Scientist: This site asks a binder to cover a hydrophobic patch while negotiating the acidic and basic side chains around it. The target is a bacterial polymerase nucleotidyl transferase domain-containing protein, and the design is a helical minibinder of 63 residues.

The target sequence is: MKSSKDIKTKLEDRKKELFEKSPIKTLAIFGSFARNEQKLTSDLDLMVEFHSRVGSEFIELADELEEILGIKVDLVSKKGIKERYFERIKEDLIYV

The starting binder is: SSSARRLQRYLEALEHSDLSRAQQREFLRRIRQRFEQALGRLSEEEQRELRERMDSIQREIDQ

Folding the sequences together gives this model.
């Protein structure tokens, strides 16, 4: 089973390539993986913030993250997160 | 389902994207394509909800 540390390492190894393809400002693990509560069937929750506008490339980014990590990814844009929800998760965020 | 949640995330990203109408149309077209690919993994209720949301967003873009 993959840990958040293993996931962070894999993402860091590909960080330059990922951040060059998309205008990523921040990328963070949250949810069950960040709390070390993930099950074998858990999707990986990733929060992304961009420097600039991103269109359908969001879909390609989610696909690429799944290919790199070998697990299902639930990619969430920071802009779309409600403030109350962000307050609940911000202490758990693991930035890449 | 995981497939339905992912499609809702794409729609959220579109809605908060600050894109031109042409870019929004292309993004929505791509989401519809992924929806069609996921039909076998979606319940009838999930399909109905996603179609209604996509149609609503389409109308906003086209107005």
């Amino acid at each position: 089973m993959k840990s958040s540390k293993d996931i962070k390492t894999k993402l860091e190894d590909r960080k330059k390539e990922l951040f060059e393809k998309s205008p990523i400002k921040t990328l963070a693990i949250f949810g069950s993986f960040a709390r070390n509560e993930q099950k074998l069937t858990s999707d990986l929750d990733l929060m992304v913030e961009f420097h600039s506008r991103v269109g359908s490339e969001f879909i390609e980014l989610a696909d690429e993250l799944e290919e790199i990590l070998g697990i299902k990814v639930d990619l969430v844009s920071k802009k779309g997160i409600k403030e109350r929800y962000f307050e609940r998760i911000k202490e758990d965020l693991i930035y890449v | 389902s995981s497939s339905a949640r992912r499609l809702q995330r794409y729609l959220e990203a579109l809605e908060h994207s600050d894109l031109s109408r042409a870019q929004q149309r292309e993004f929505l077209r791509r989401i519809r394509q992924r929806f069609e690919q996921a039909l076998g993994r979606l319940s009838e209720e999930e399909q109905r909800e996603l179609r209604e949301r996509m149609d609503s967003i389409q109308r906003e873009i086209d107005q």

How do the two meet?

Colleague: The binder's first helix, the following loop and its second helix lie across target F58 and I59 and their polar surroundings. Every structure and outcome I describe is a computed prediction, with no assay behind it. Each step makes an edit to the parent, meaning the best design so far, and is judged against it.

Scientist: Binder S2, at the start of the first helix, hydrogen-bonds to target D43. What does S2→K do?

Colleague: It is predicted to bind worse, so serine stays. The model cannot place this variant reliably, which leaves no contacts to interpret. Lysine might seem a natural partner for aspartate, but opposite charge alone is apparently not enough here.

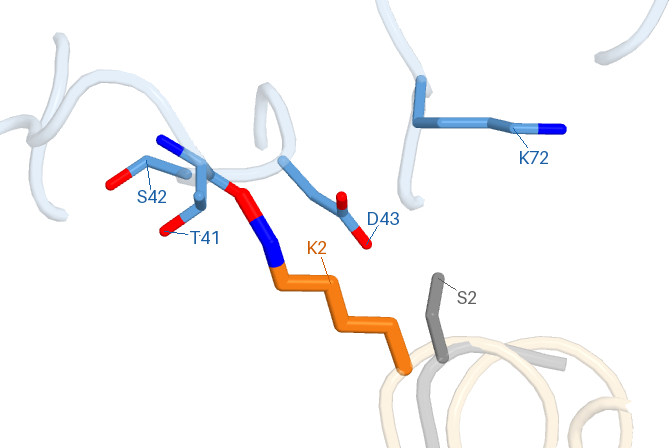
The S2→K edit near target T41, S42, D43 and K72, with the old side chain gray, the new one orange and target residues blue. Here and below, any dashes link polar atoms that lie close in one sampled model; the description keeps to bonds found in a majority of the models.

Scientist: In the second helix, binder R30 rests against target S56, hydrogen-bonds to it and forms a salt bridge with target E60. How about R30→K?

Colleague: That comes out ahead in the prediction and becomes the parent. K30 makes the same interactions with S56 and E60, so the contacts do not explain the gain. Possibly its smaller charged tip is easier to accommodate than arginine's broad guanidinium group.

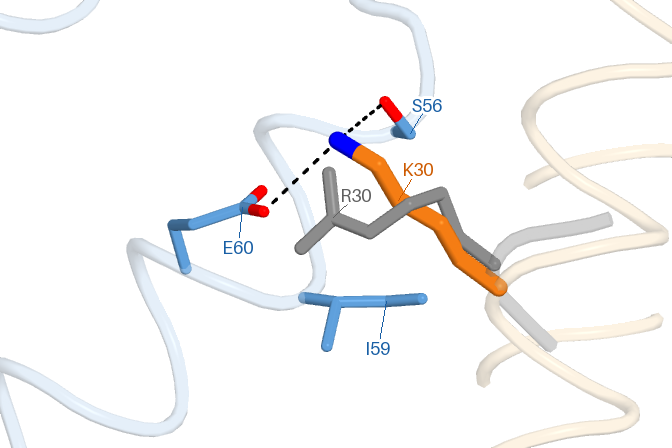
The R30→K edit beside target S56, I59 and E60.

Scientist: Binder R5, in the first helix, forms salt bridges with target D43 and D74 and lies against the latter. What happens with R5→G?

Colleague: The edit is predicted to be damaging and is dropped. G5 has no lasting contact with the target. Losing the charge pairing is the likely cost, and glycine's flexibility may also loosen the helix.

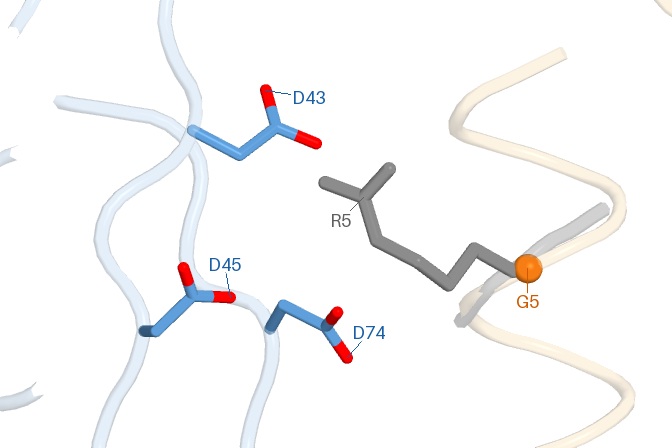
The R5→G edit with target D43, D45 and D74.

Scientist: And R5→H, replacing that same partner of target D43 and D74?

Colleague: It also comes out behind in the prediction. H5 keeps no steady hold on the target, and added packing between binder D18 and target R53 does not compensate. Histidine is shorter and mostly uncharged at neutral pH, so it probably cannot serve these aspartates as arginine does.

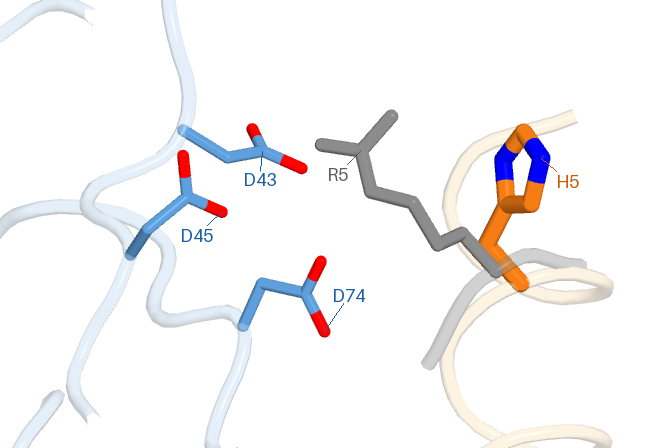
The R5→H edit with target D43, D45 and D74.

Scientist: Binder F27, in the second helix, sits against target G55, S56 and I59. What follows from F27→Y?

Colleague: The variant is predicted to bind worse. Y27 touches the same residues, and packing appears between binder D18 and target R53 and between binder K30 and target E60. However, binder R5, A13 and H16 lose their packing against target D74, F58 and G80, respectively. Making room for the hydroxyl may shift how the first helix sits.

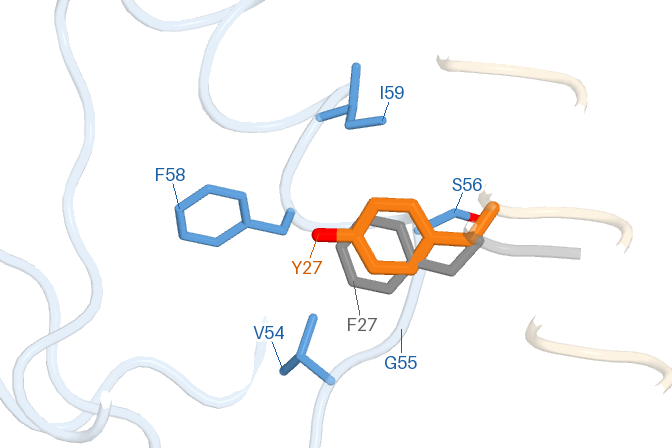
The F27→Y edit among target V54, G55, S56, F58 and I59.

Scientist: Binder R6, in the first helix, has a salt bridge to target E66. How does R6→V fare?

Colleague: It falls behind the parent in the prediction. V6 only grazes target V73, and the bridge is gone. A short hydrophobic side chain seems to find too little surface here to replace the charge pair.

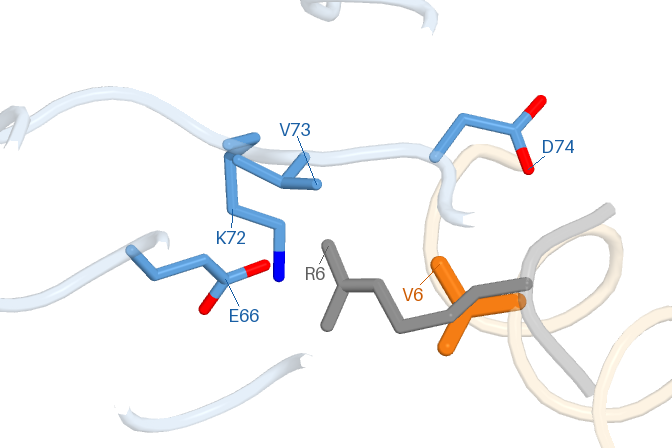
The R6→V edit near target E66, K72, V73 and D74.

Scientist: In the loop, binder D18 holds target R53 through a backbone hydrogen bond and a salt bridge. What about D18→E?

Colleague: That is predicted to be tolerated, with about the same binding, and the parent stays. E18 keeps the backbone bond and leans on R53, while its salt bridge moves to target K79. Exchanging one basic partner for another may be an even trade.

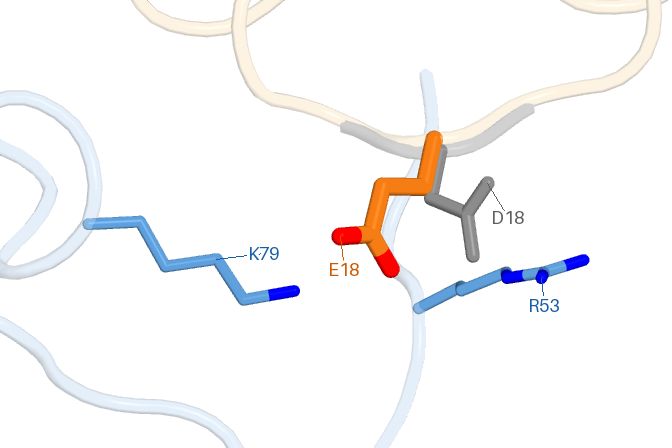
The D18→E edit with target R53 and K79.

Scientist: Binder A13, in the first helix, touches target F58. What does A13→N bring?

Colleague: It is predicted to bind worse. N13 still meets F58, and binder D18 gains packing against target R53, but binder R5 and H16 lose theirs against target D74 and G80. A larger, polar group beside that aromatic ring plausibly nudges the helix out of its close fit.

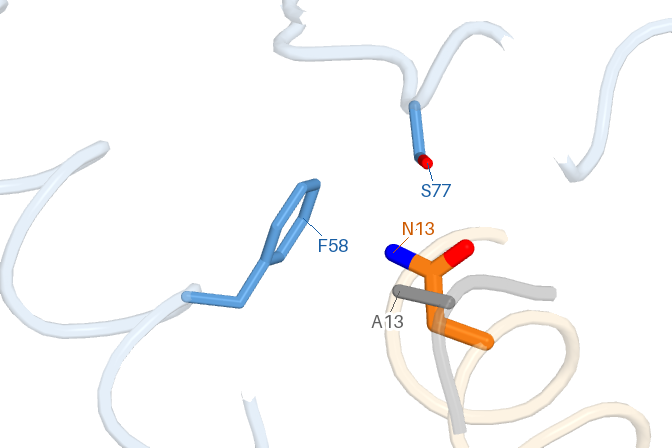
The A13→N edit beside target F58 and S77.

Scientist: Back at binder F27, which covers target G55, S56 and I59, what is the result of F27→L?

Colleague: It is predicted to bind far worse, so phenylalanine remains. No trustworthy bound arrangement emerges, making any explanation tentative. Taken with the tyrosine result, it suggests that this position needs a broad, flat ring with no polar addition.

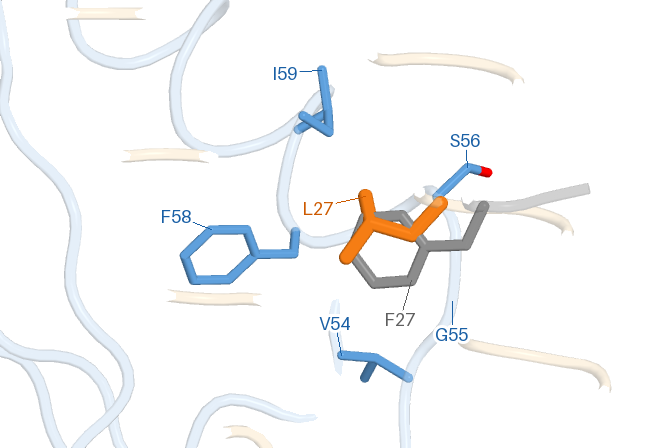
The F27→L edit among target V54, G55, S56, F58 and I59.

Scientist: The parent still has D18, with its backbone bond and salt bridge to target R53. What does D18→G do?

Colleague: This step is predicted to be advantageous, and G18 joins K30 in the parent. The salt bridge disappears, but the backbone bond survives and binder L19 now nestles against target V54. Glycine can adopt backbone angles that aspartate and glutamate find harder, which may let the loop settle more closely.

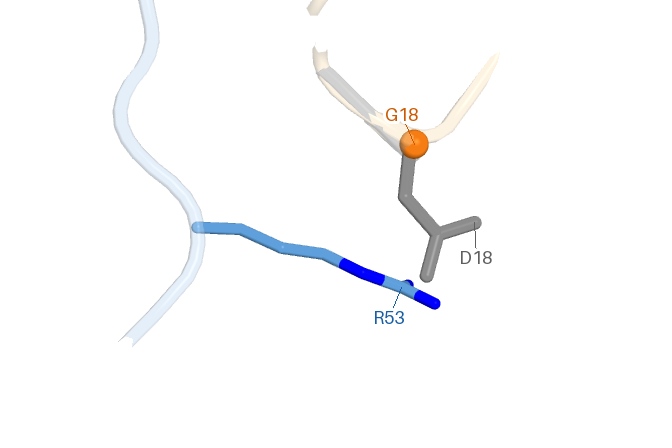
The D18→G edit next to target R53.

Scientist: Binder Y10, in the first helix, lies on target F58 and I59. How does Y10→F compare?

Colleague: It is predicted to bind better and is carried forward. F10 retains those contacts and also reaches target A62. Removing the hydroxyl probably lets the ring sit more fully on this hydrophobic patch without burying a polar group.

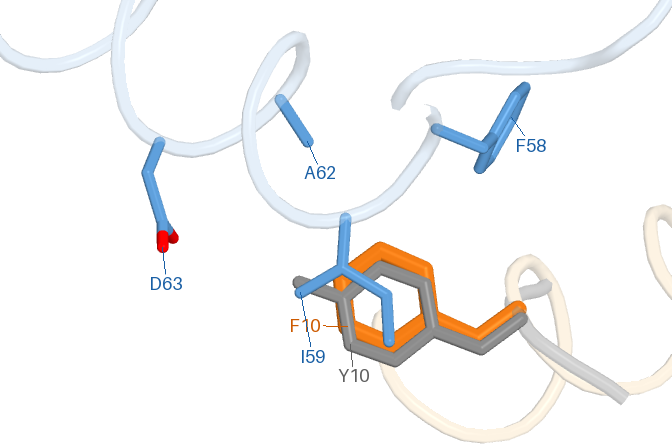
The Y10→F edit against target F58, I59, A62 and D63.

Scientist: Binder Q8 is in the same helix and has no persistent contact with the target. What about Q8→V?

Colleague: Predicted binding is essentially unchanged, and the parent keeps glutamine. V8 does not engage the target either, which is presumably why the change in chemistry matters so little.

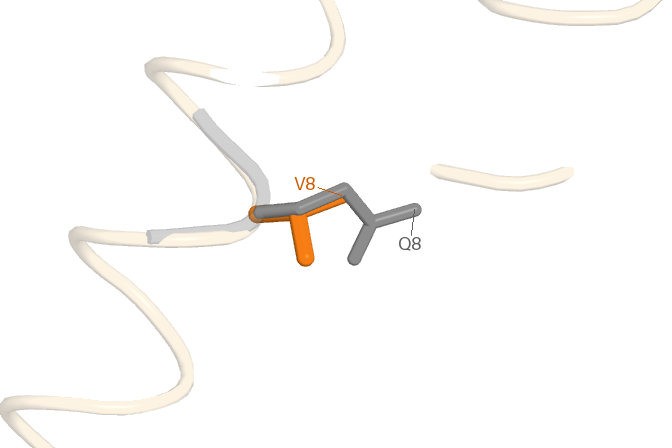
The Q8→V edit, with no target residue close enough to be drawn.

Scientist: Binder S17, in the loop, just brushes target R53, V54 and K79. What happens with S17→M?

Colleague: It comes out far behind in the prediction. M17 presses against target V54, F58 and S77, but its neighbours rearrange: binder L19 trades target V54 for R53, and binder H16 loses target K79. The bulkier side chain seems to win its own contacts at the expense of the loop's overall fit.

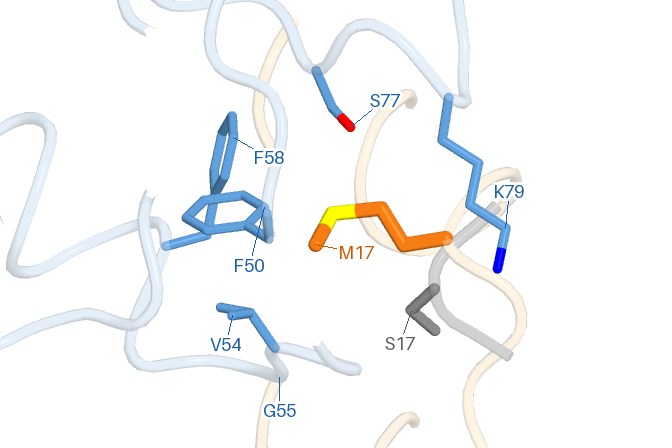
The S17→M edit among target F50, V54, G55, F58, S77 and K79.

Scientist: Binder F10 now spans target F58, I59 and A62. How does F10→I turn out?

Colleague: The edit is predicted to be severely damaging, and F10 stays. The modelled complex is too uncertain to show contacts. Since tyrosine also covers F58 and I59, though phenylalanine does better, I infer that an aromatic ring supplies a reach and shape that branched isoleucine lacks.

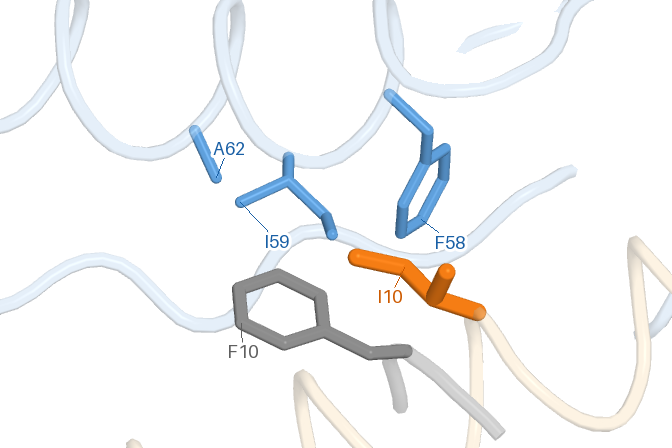
The F10→I edit near target F58, I59 and A62.

Scientist: Binder K30 has its packing and hydrogen bond with target S56 and its salt bridge with target E60. What does K30→T change?

Colleague: It comes out about level in the prediction, so lysine is retained. T30 gives up the hydrogen bond and the bridge, but rests against target S56 and I59. That packing may offset the loss. With arginine behind lysine and threonine alongside it, positive charge does not appear decisive here.

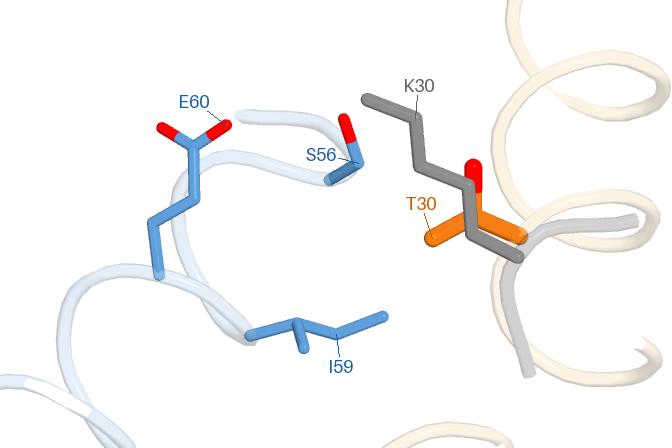
The K30→T edit beside target S56, I59 and E60.

Scientist: Binder H16, at the end of the first helix, leans on target K79 and G80. What about H16→W?

Colleague: It is predicted to bind worse and is set aside. W16 contacts the same residues, while binder L19 loses its contact with target V54. The larger ring finds no new partner and may disturb the adjoining loop.

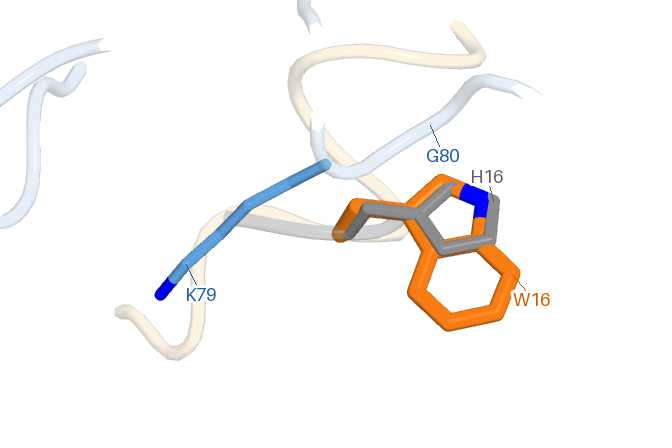
The H16→W edit with target K79 and G80.

Scientist: In the second helix, binder R34 lies along target I59 and forms a salt bridge with target D63. How does R34→L do?

Colleague: It comes out behind in the prediction. L34 preserves the contact with I59 but cannot pair with D63. Arginine probably suits this boundary because its hydrocarbon stem meets the hydrophobic patch while its tip reaches the acid.

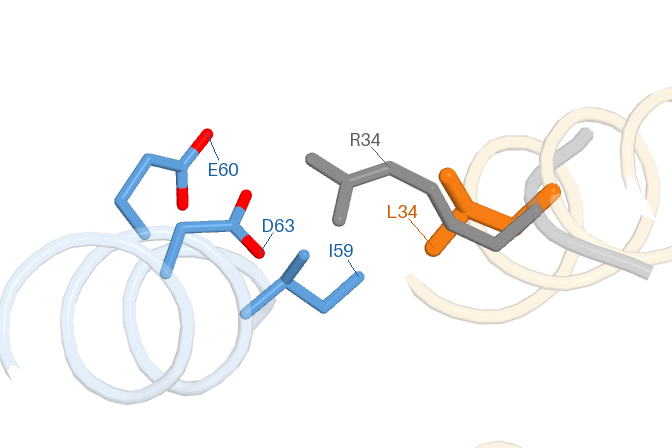
The R34→L edit near target I59, E60 and D63.

Scientist: In the current parent, binder R5 rests against target D74 and forms a salt bridge with it. What is the effect of R5→L?

Colleague: It is predicted to bind far worse, and arginine stays. L5 still touches D74, but the bridge is lost. Along with glycine and histidine, this points to a need for a long, positive side chain. Leucine may carry an extra cost by shielding the aspartate from water without balancing its charge.

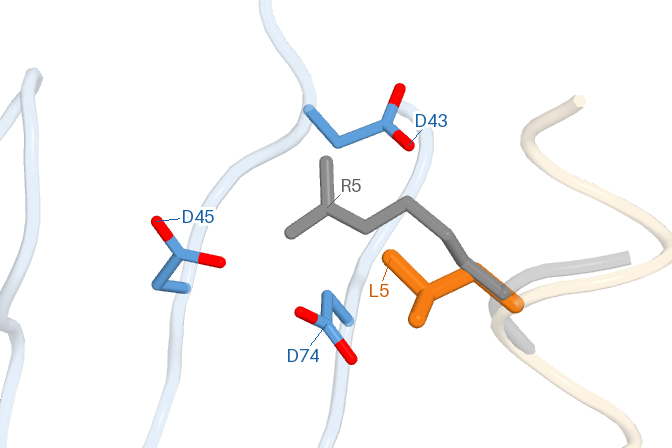
The R5→L edit with target D43, D45 and D74.

Scientist: Which variant ranks highest overall?

Colleague: The one combining R30→K, D18→G and Y10→F. It is predicted to bind far better than the start, and its interface is modelled with confidence.

Its sequence is: SSSARRLQRFLEALEHSGLSRAQQREFLRKIRQRFEQALGRLSEEEQRELRERMDSIQREIDQ

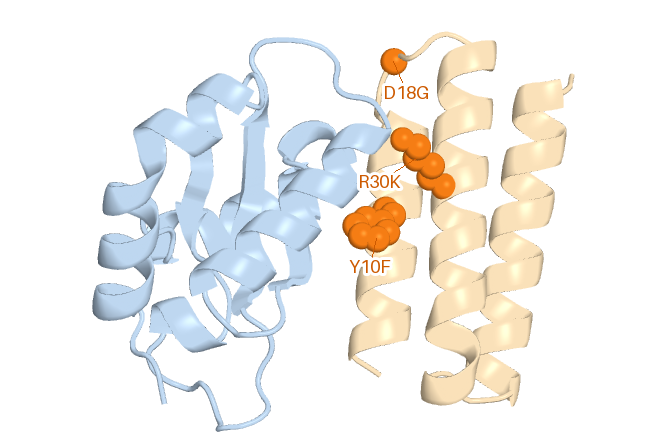
The whole final complex, with the target pale blue, the binder pale orange and the side chains that differ from the start as orange spheres.

Scientist: So what does this target want from a binder?

Colleague: The predictions favor phenylalanine at binder positions 10 and 27, covering the patch around target F58 and I59. Tyrosine does less well at both, and isoleucine at 10 or leucine at 27 does far worse. Around that centre, they favor arginine at binder positions 5, 6 and 34, facing target D74, E66 and D63. Hydrophobic replacements there are best avoided, even when packing survives.

They also favor small residues where the fit appears close: binder S2 by target D43, binder A13 against target F58, and binder S17 and G18 in the loop, where a backbone bond holds target R53 and binder L19 meets target V54. Added bulk at binder positions 13, 16 and especially 17 is predicted to hurt. There is more freedom at binder position 8, off the interface, and at 30, where lysine and threonine serve about equally.